# Substitutions in a minibinder against TnpV

The target was the TnpV protein from Micromonosporaceae.

Target sequence: MNQYGSQAKRYWQKNLPRQYGQIEDPVAFFGEMGEAMAEQIDELSRQIAGPDQPGEGYLGKLGRLQMARVEAETEVMRELLPQPEDAQQVEGDPAA

Starting binder sequence: MDKKKKDEIIEILYEILEEIVATFAKENPSALELIEFLKKNRGSSIEEIKEELKKMMKRKSRKDRFMGVMAHIMIKLLDKIEKE

In silico complex, binder last:
Amino acid sequence: MNQYGSQAKRYWQKNLPRQYGQIEDPVAFFGEMGEAMAEQIDELSRQIAGPDQPGEGYLGKLGRLQMARVEAETEVMRELLPQPEDAQQVEGDPAA
Amino acid sequence: MDKKKKDEIIEILYEILEEIVATFAKENPSALELIEFLKKNRGSSIEEIKEELKKMMKRKSRKDRFMGVMAHIMIKLLDKIEKE
Repeated sequence: MNQYGSQAKRYWQKNLPRQYGQIEDPVAFFGEMGEAMAEQIDELSRQIAGPDQPGEGYLGKLGRLQMARVEAETEVMRELLPQPEDAQQVEGDPAA
Repeated sequence: MDKKKKDEIIEILYEILEEIVATFAKENPSALELIEFLKKNRGSSIEEIKEELKKMMKRKSRKDRFMGVMAHIMIKLLDKIEKE
């Protein structure tokens, strides 16, 4: 199980316990989820990074690639680690 | 494992996946599409289900990312059921 699958598994165990408890084989489920996430992060990273830029120095390129990776990880994680309904209620809904 | 037992296991998988996917539906419209897929394809063969899931994975919209991950998982789980 890769880092993304492990992170998703811990997140669901803690924040989505009902959904986690319905999974018959969590190791297999989150193992496959982690593989799919890694593939999507790699693809999205390339899309966000874009082509090499003229006049870009070594540090400029490194920064762009690092930002693209972080952005891709954030985006994919957000879709697979959703806020439970209870967490959405915490964002100040009762103060309306 | 005979066909009748496999069909029963697939129905249980559908019920579990519908509940899991419904959790995502409020923030992710592709979760609703996957739920509709599960309902539409009840009783379909494993091969037919896998072909439709592969079509869903080929969609490259940003809105389809959750669906792509779940379709990947479903295909792998169906492969295990088919081999058993």

All structures and binding effects described here were computed, and none is an experimental finding.

(1) The first variant carried the binder substitutions Lys26→His, Phe66→His, Val69→Phe and Ile73→Tyr. Val69 had rested against target Met33, Ala36 and Leu80, and Ile73 against target Phe29, Glu32 and Met33. The predicted effect on binding was strongly negative, leaving the starting design as the running best. No reliable complex emerged, possibly because two added rings crowded a close-fitting surface.

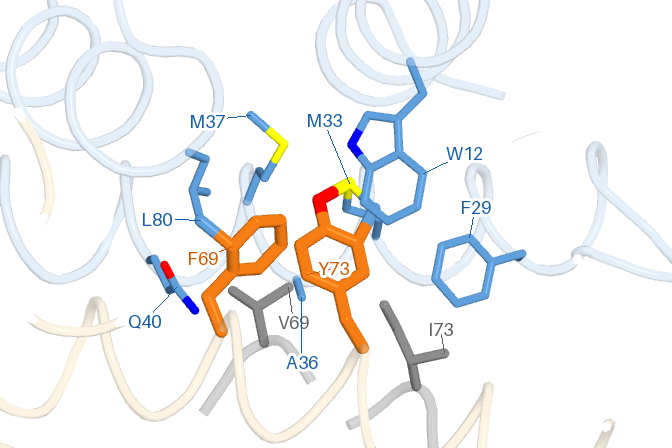
Val69→Phe and Ile73→Tyr near target Phe29, Met33 and Leu80, with old side chains gray, new ones orange and target residues blue. In every panel, a dashed line is a polar contact in that particular model; the text goes by what most predictions agree on, which may be fewer bonds.

(2) Glu19→Tyr, Phe66→His and His72→Tyr came next. Glu19 had formed a salt bridge with target Arg18 and a hydrogen bond with target Gln22, Phe66 had grazed target Leu80, and His72 had hydrogen-bonded to target Glu32. After these substitutions, predicted affinity was lower. The binder's placement was uncertain, though losing the charge that paired with target Arg18 may have contributed.

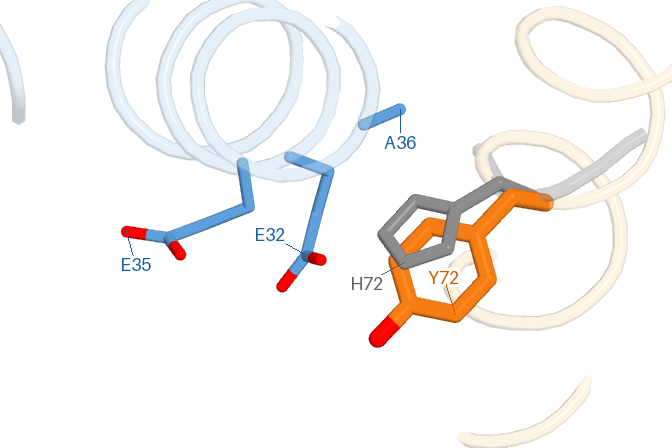
His72→Tyr overlaid on the earlier pose, near target Glu32, Glu35 and Ala36.

(3) Thr23→Ile, Glu27→Ser and Glu82→Leu replaced a threonine hydrogen-bonded to target Gln19 and two glutamates with little or no target contact. Introduced into this binder, they were a predicted setback. Ile23 still touched target Gln19, but its side chain cannot hydrogen-bond, a plausible cost in this setting. Ser27 only brushed target Asp86.

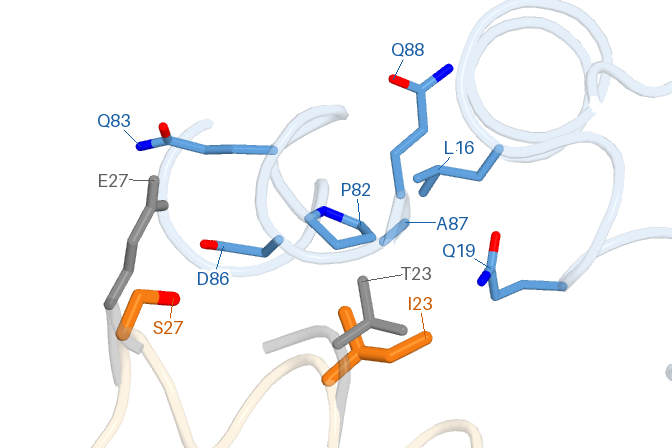
Thr23→Ile and Glu27→Ser near target Gln19, Pro82 and Asp86.

(4) Leu17→Lys, Glu19→Met and Glu27→Gln altered the partner of target Arg18 and two marginal contacts, including that of Leu17 with target Phe29. Binding was expected to decrease relative to the running best. No dependable contacts were obtained, but a lost ion pair and a charge beside an aromatic ring were both possible causes.

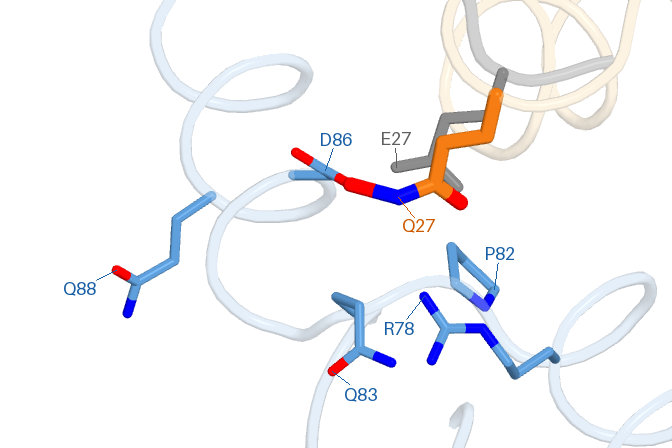
Glu27→Gln near target Pro82, Gln83 and Asp86.

(5) This variant combined Phe24→Gln, Arg65→Gln and Lys76→His. Phe24 had lain against target Trp12, Leu80 and Pro82, Arg65 had engaged target Gln40, Val76 and Glu79, and Lys76 had touched target Glu32. The modelled interaction was weaker than that of the running best. The geometry was unresolved, but glutamine probably replaced neither the ring's nonpolar surface nor arginine's reach.

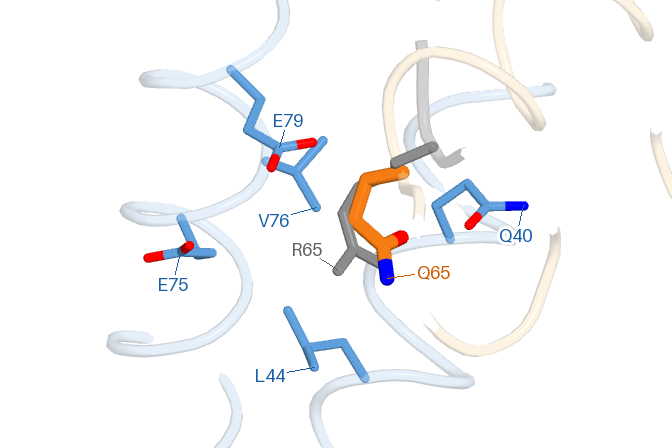
Arg65→Gln near target Gln40, Val76 and Glu79.

(6) Phe24→Arg and His72→Tyr changed the ring beside target Trp12 and Leu80 and the histidine bonded to target Glu32. Their computed effect on binding was strongly negative. The binder could not be placed reliably, and a charge facing that hydrophobic patch seemed the likelier cause.

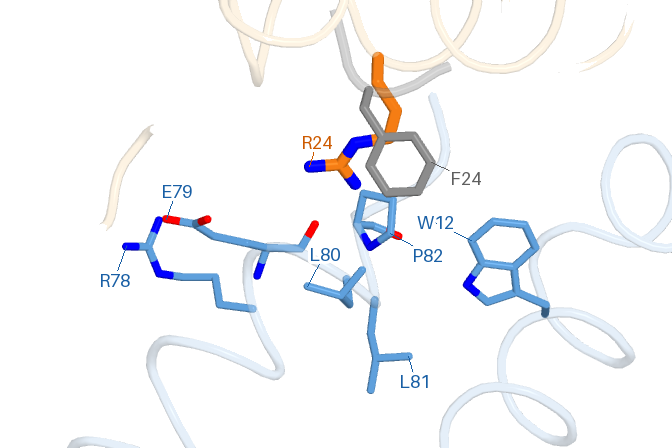
Phe24→Arg overlaid on the earlier pose, near target Trp12, Leu80 and Pro82.

(7) Phe24→Met, Asn28→Lys, Arg65→Leu and Ile73→Arg were made together. Asn28 had been peripheral, whereas Phe24, Arg65 and Ile73 had contacts including target Trp12, Gln40 and Phe29, respectively. Afterwards, predicted affinity was much lower. No well-defined complex formed, perhaps because a charge now faced target Phe29 and Met33 while two other contact sites were disturbed.

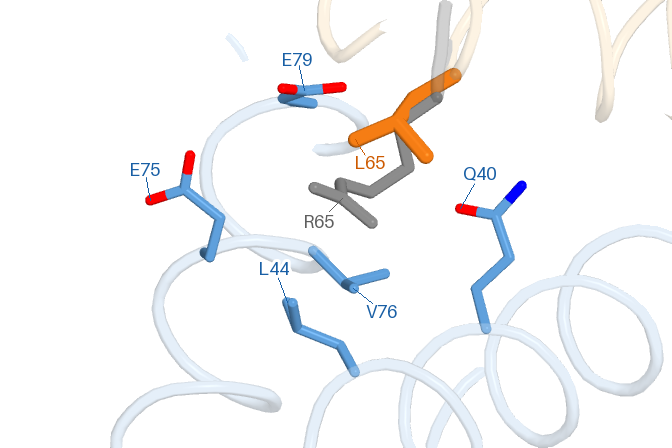
Arg65→Leu overlaid on the earlier pose, near target Gln40, Val76 and Glu79.

(8) Ile73→Phe and Lys80→Met replaced the isoleucine against target Phe29, Glu32 and Met33 and a lysine that skimmed target Ala28. The pair was predicted to be roughly neutral for binding and was not kept. Phe73 retained the same partners and Met80 settled against target Ala28. The binder shifted, which may have made room for the ring without a net gain.

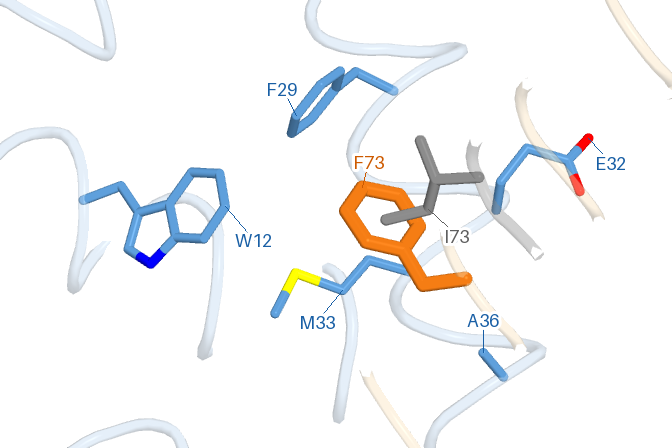
Ile73→Phe near target Phe29, Glu32 and Met33.

(9) Of Lys26→Ile, Gly68→Ser and Val69→Tyr, only the last altered a persistent contact, with target Met33, Ala36 and Leu80. Binding was expected to fall sharply relative to the running best. As in variant 1, a ring at binder position 69 coincided with an uncertain placement, suggesting that this site had room only for a small side chain.

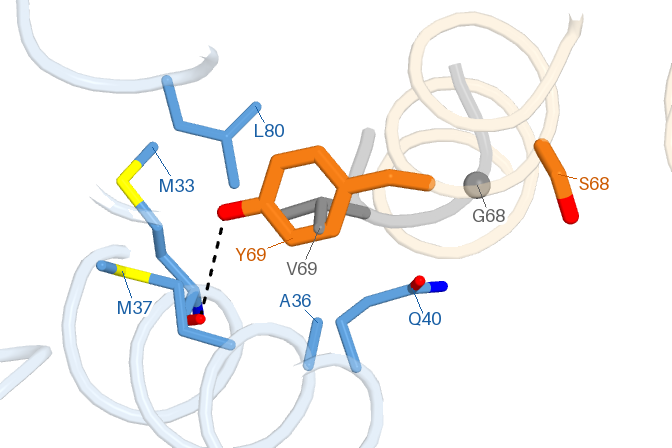
Val69→Tyr and Gly68→Ser near target Met33, Ala36 and Gln40.

(10) Arg65→Lys and Phe66→Arg changed the arginine spanning target Gln40, Val76 and Glu79 and the ring at the edge of target Leu80. Carrying both, the binder formed a far weaker modelled interaction than the running best. New contacts could not be assigned. Lysine preserved the charge, so arginine's shape may have mattered, or a charge near target Leu80 may have been unfavorable.

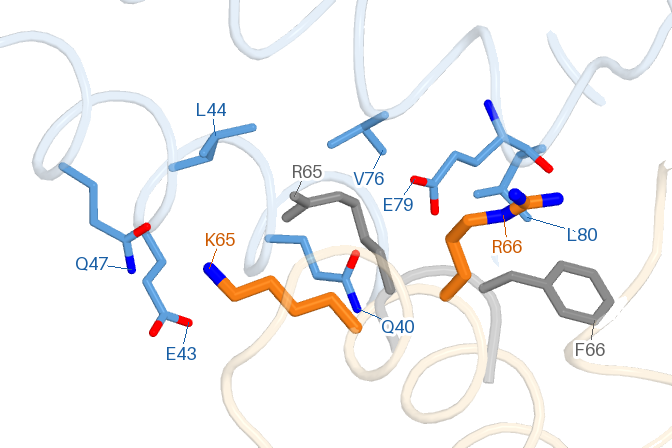
Arg65→Lys and Phe66→Arg overlaid on the earlier pose, near target Gln40, Glu79 and Leu80.

(11) Phe24→Tyr and Arg65→Glu added a hydroxyl to the ring beside target Trp12 and reversed the charge paired with target Glu79. The predicted effect was strongly negative. Repulsion from target Glu79 was a reasonable explanation, although there was no trustworthy structure to support it.

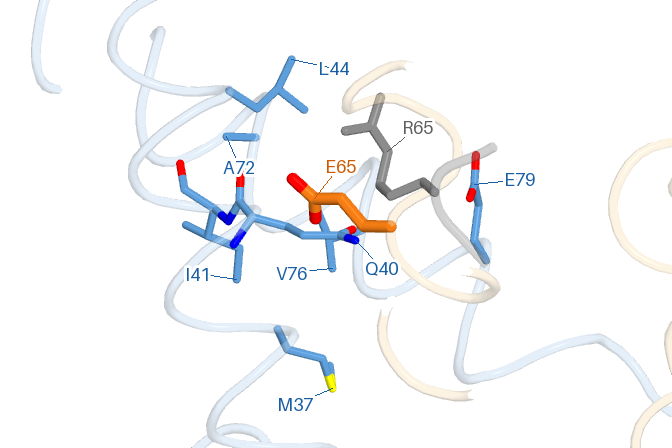
Arg65→Glu overlaid on the earlier pose, near target Gln40, Val76 and Glu79.

(12) Ile16→Thr, Ile73→Val and Leu77→Gln followed. Ile16 had touched target Gln22, Ile73 had met target Phe29, Glu32 and Met33, and Leu77 had no lasting partner. Predicted affinity was higher, and this variant became the running best. Val73 kept the same partners, Gln77 hydrogen-bonded to target Glu32, and binder Lys80 formed a salt bridge with that glutamate. Binder Val69 and Met70 gained contacts with target Met37 and Met33, respectively, although Arg65 lost its bridge to target Glu79. The smaller valine and the new polar bond may have seated the helix better.

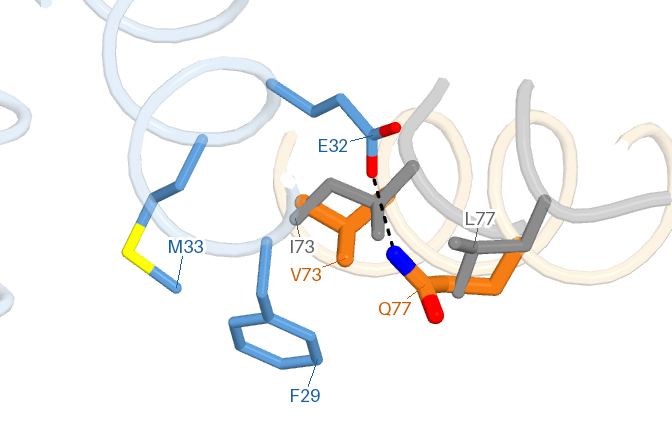
Ile73→Val and Leu77→Gln near target Phe29, Glu32 and Met33.

(13) Lys40→Glu and His72→Tyr replaced a lysine outside the interface and a histidine that touched target Ala36 and bonded to the backbone of target Glu32. They were computed to be about neutral for binding and were not retained. Tyr72 hydrogen-bonded to target Glu35 instead, possibly an even exchange. Salt bridges gained elsewhere brought no evident benefit, and binder Leu17 lost contact with target Phe29.

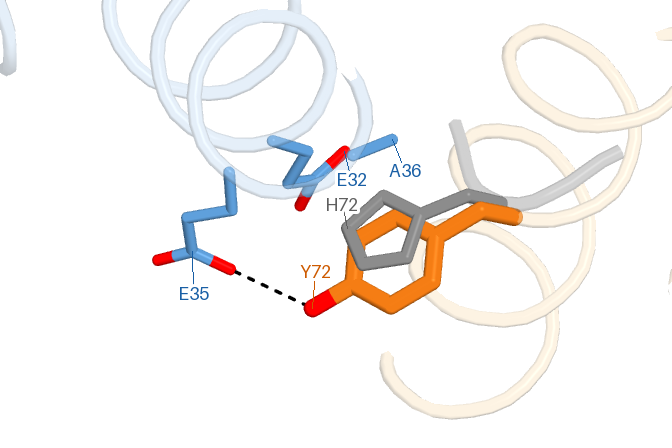
His72→Tyr near target Glu32, Glu35 and Ala36.

(14) The next substitutions were Leu17→Val, Glu19→Trp and Lys76→Arg. Leu17 had leaned on target Phe29 and Lys76 on target Glu32, while Glu19 had only grazed target Gln19 and Gln22. Binding was expected to drop far below that of the running best. With the binder's position undefined, the cause was unclear, though a shorter residue 17 or a bulky tryptophan could have spoiled the fit.

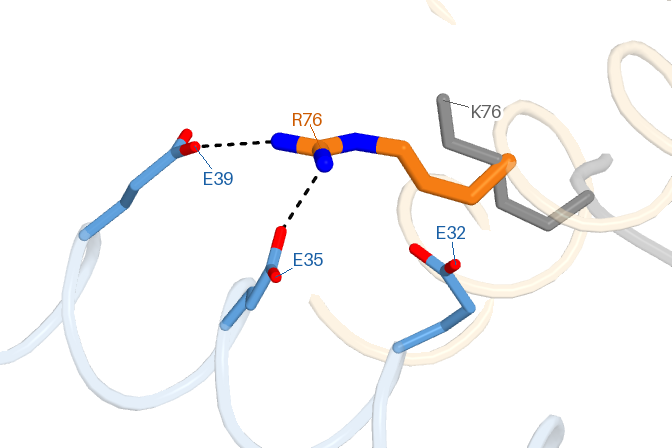
Lys76→Arg near target Glu32, Glu35 and Glu39.

(15) Thr16→Leu, Phe24→Lys, Lys55→Glu and Met70→Phe were combined. Thr16 had lightly touched target Gln22 and Ile23, Phe24 had contacted target Leu80, and Met70 target Met33. The predicted interaction was weaker than that of the running best. In a shifted pose, Leu16 and Phe70 both reached target Trp12, but binder Ile20 lost it, and Lys24 scarcely reached target Pro82. The lost nonpolar contacts probably outweighed the new ones.

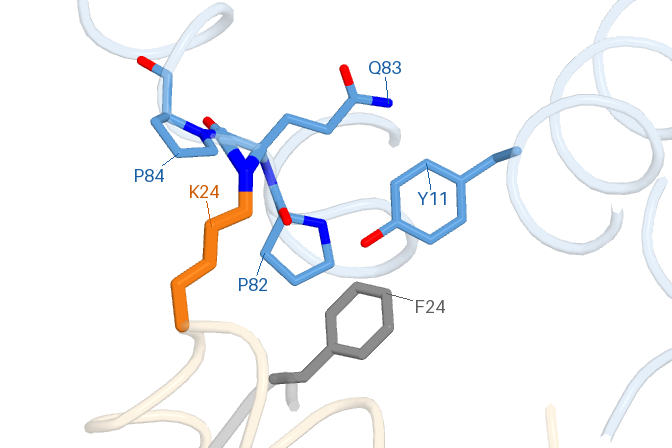
Phe24→Lys near target Tyr11 and Pro82, with the old binder overlaid on the new pose.

(16) Gly68→Lys and His72→Tyr changed a glycine in slight contact with target Gln40 and the histidine against target Glu32 and Ala36. The predicted effect on binding was positive, and both were carried into the running best. Lys68 formed a salt bridge with target Glu43, Tyr72 lay along target Glu35 and hydrogen-bonded to it, and binder Arg65 paired with target Glu75 and Glu79. Since Tyr72 had appeared in the neutral variant 13, the added charge facing this acidic surface was the likelier contributor, alone or with the tyrosine.

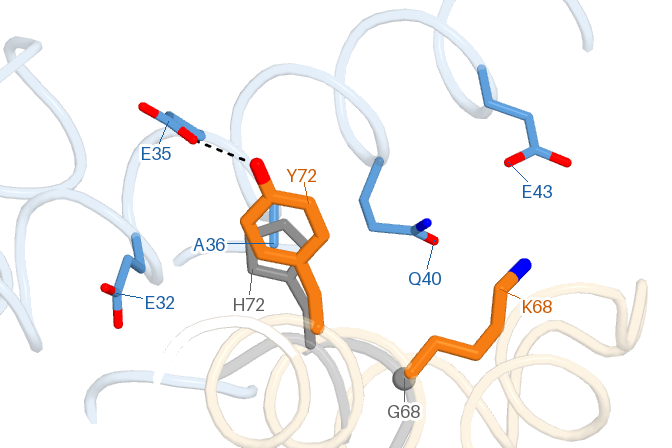
His72→Tyr and Gly68→Lys near target Glu35, Gln40 and Glu43.

(17) This variant carried Phe24→Glu, Glu27→Lys, Lys60→Thr and Tyr72→Asp. Phe24 had covered target Trp12, Leu80 and Pro82, and Tyr72 target Glu32, Glu35 and Ala36, while the two loop residues made little or no contact. The set was a predicted setback for binding. The binder moved, Glu24 retained only target Pro82, and Asp72 sat near target Glu39. Reduced packing and repulsion between acids were the probable costs.

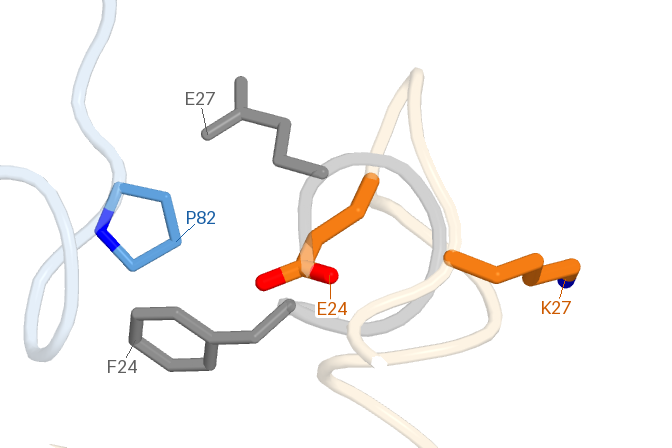
Phe24→Glu and Glu27→Lys with target Pro82, the old binder overlaid on the new pose.

(18) Phe66→Thr and Met70→Ala shortened the side chains against target Leu80 and Met33, respectively. Binding was expected to decrease relative to the running best. Thr66 still touched target Leu80 and gained a hydrogen bond to target Glu79, but Ala70 made no stable contact and the pose changed. The new bond apparently did not repay the lost hydrophobic surface.

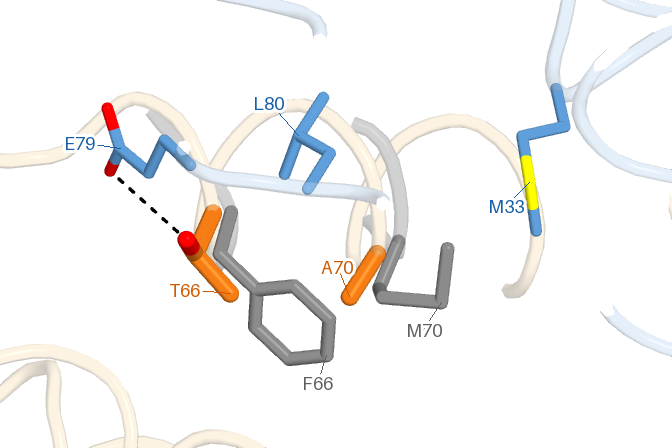
Phe66→Thr and Met70→Ala near target Met33, Glu79 and Leu80.

(19) Lys3→Glu, Thr16→Leu, Ile20→Val and Thr23→Ile all lay in the binder's first helix. Thr16 had touched target Gln22, Ile20 target Trp12, Gln19 and Ile23, and Thr23 target Leu16 and Gln19, while Lys3 had no regular partner. The modelled interaction was far stronger than that of the running best, and all four were kept. Binder Leu16 nestled against target Trp12, Gln19 and Phe29, and Val20 stayed on target Trp12. Binder Ile23 and Phe24 met target Leu16, with Phe24 leaving target Trp12 and Leu80, and binder Glu19 now hydrogen-bonded to target Gln19. Better hydrophobic coverage probably explained the gain. Thr16→Leu and Thr23→Ile had each appeared in a poorer variant, so their value seemed to depend on the accompanying residues.

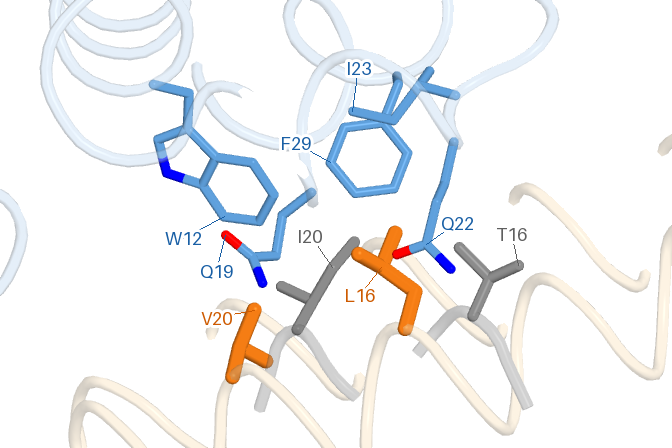
Thr16→Leu and Ile20→Val near target Trp12, Gln19 and Phe29.

Variant 19, which inherited the substitutions of variants 12 and 16 and revised position 16 again, was the best overall, with predicted binding far better than that of the starting design.

Final binder sequence: MDEKKKDEIIEILYELLEEVVAIFAKENPSALELIEFLKKNRGSSIEEIKEELKKMMKRKSRKDRFMKVMAYVMIKQLDKIEKE

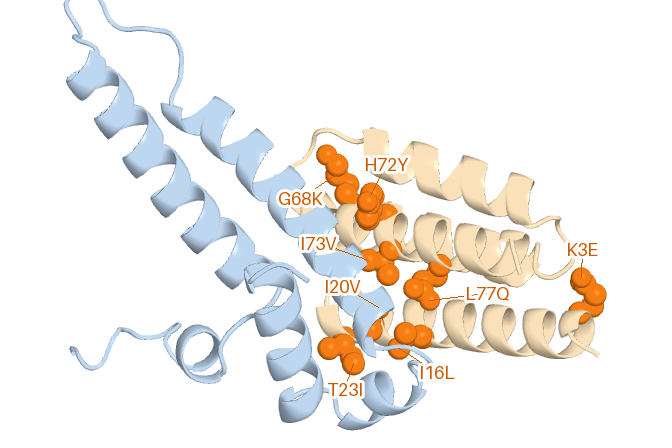
The final complex, with the target pale blue, the binder pale orange and side chains that differ from the start as orange spheres.

The predictions favored an interface carried by the binder's first and fourth helices, although no substitution was tested alone. On the first, they favored aliphatic residues at positions 16, 20 and 23 and phenylalanine at 24, together covering target Trp12, Leu16, Phe29 and Pro82, with Glu19 paired to target Arg18. On the fourth, they favored compact valines at 69 and 73 beside the larger Phe66 and Met70, facing target Phe29, Met33, Ala36 and Leu80. Around this core, the target's acidic residues were best matched by positive charges and hydrogen-bond donors: Arg62 and Arg65 for target Glu79, Lys68 for target Glu43, Tyr72 for target Glu35, Gln77 for target Glu32 and Lys80 for target Asp25. The predictions disfavored variants that replaced binder Glu19, Phe24 or Arg65, or that placed a ring at 69, a polar residue at 66, alanine at 70, an acid at 72 or a positive charge at 73.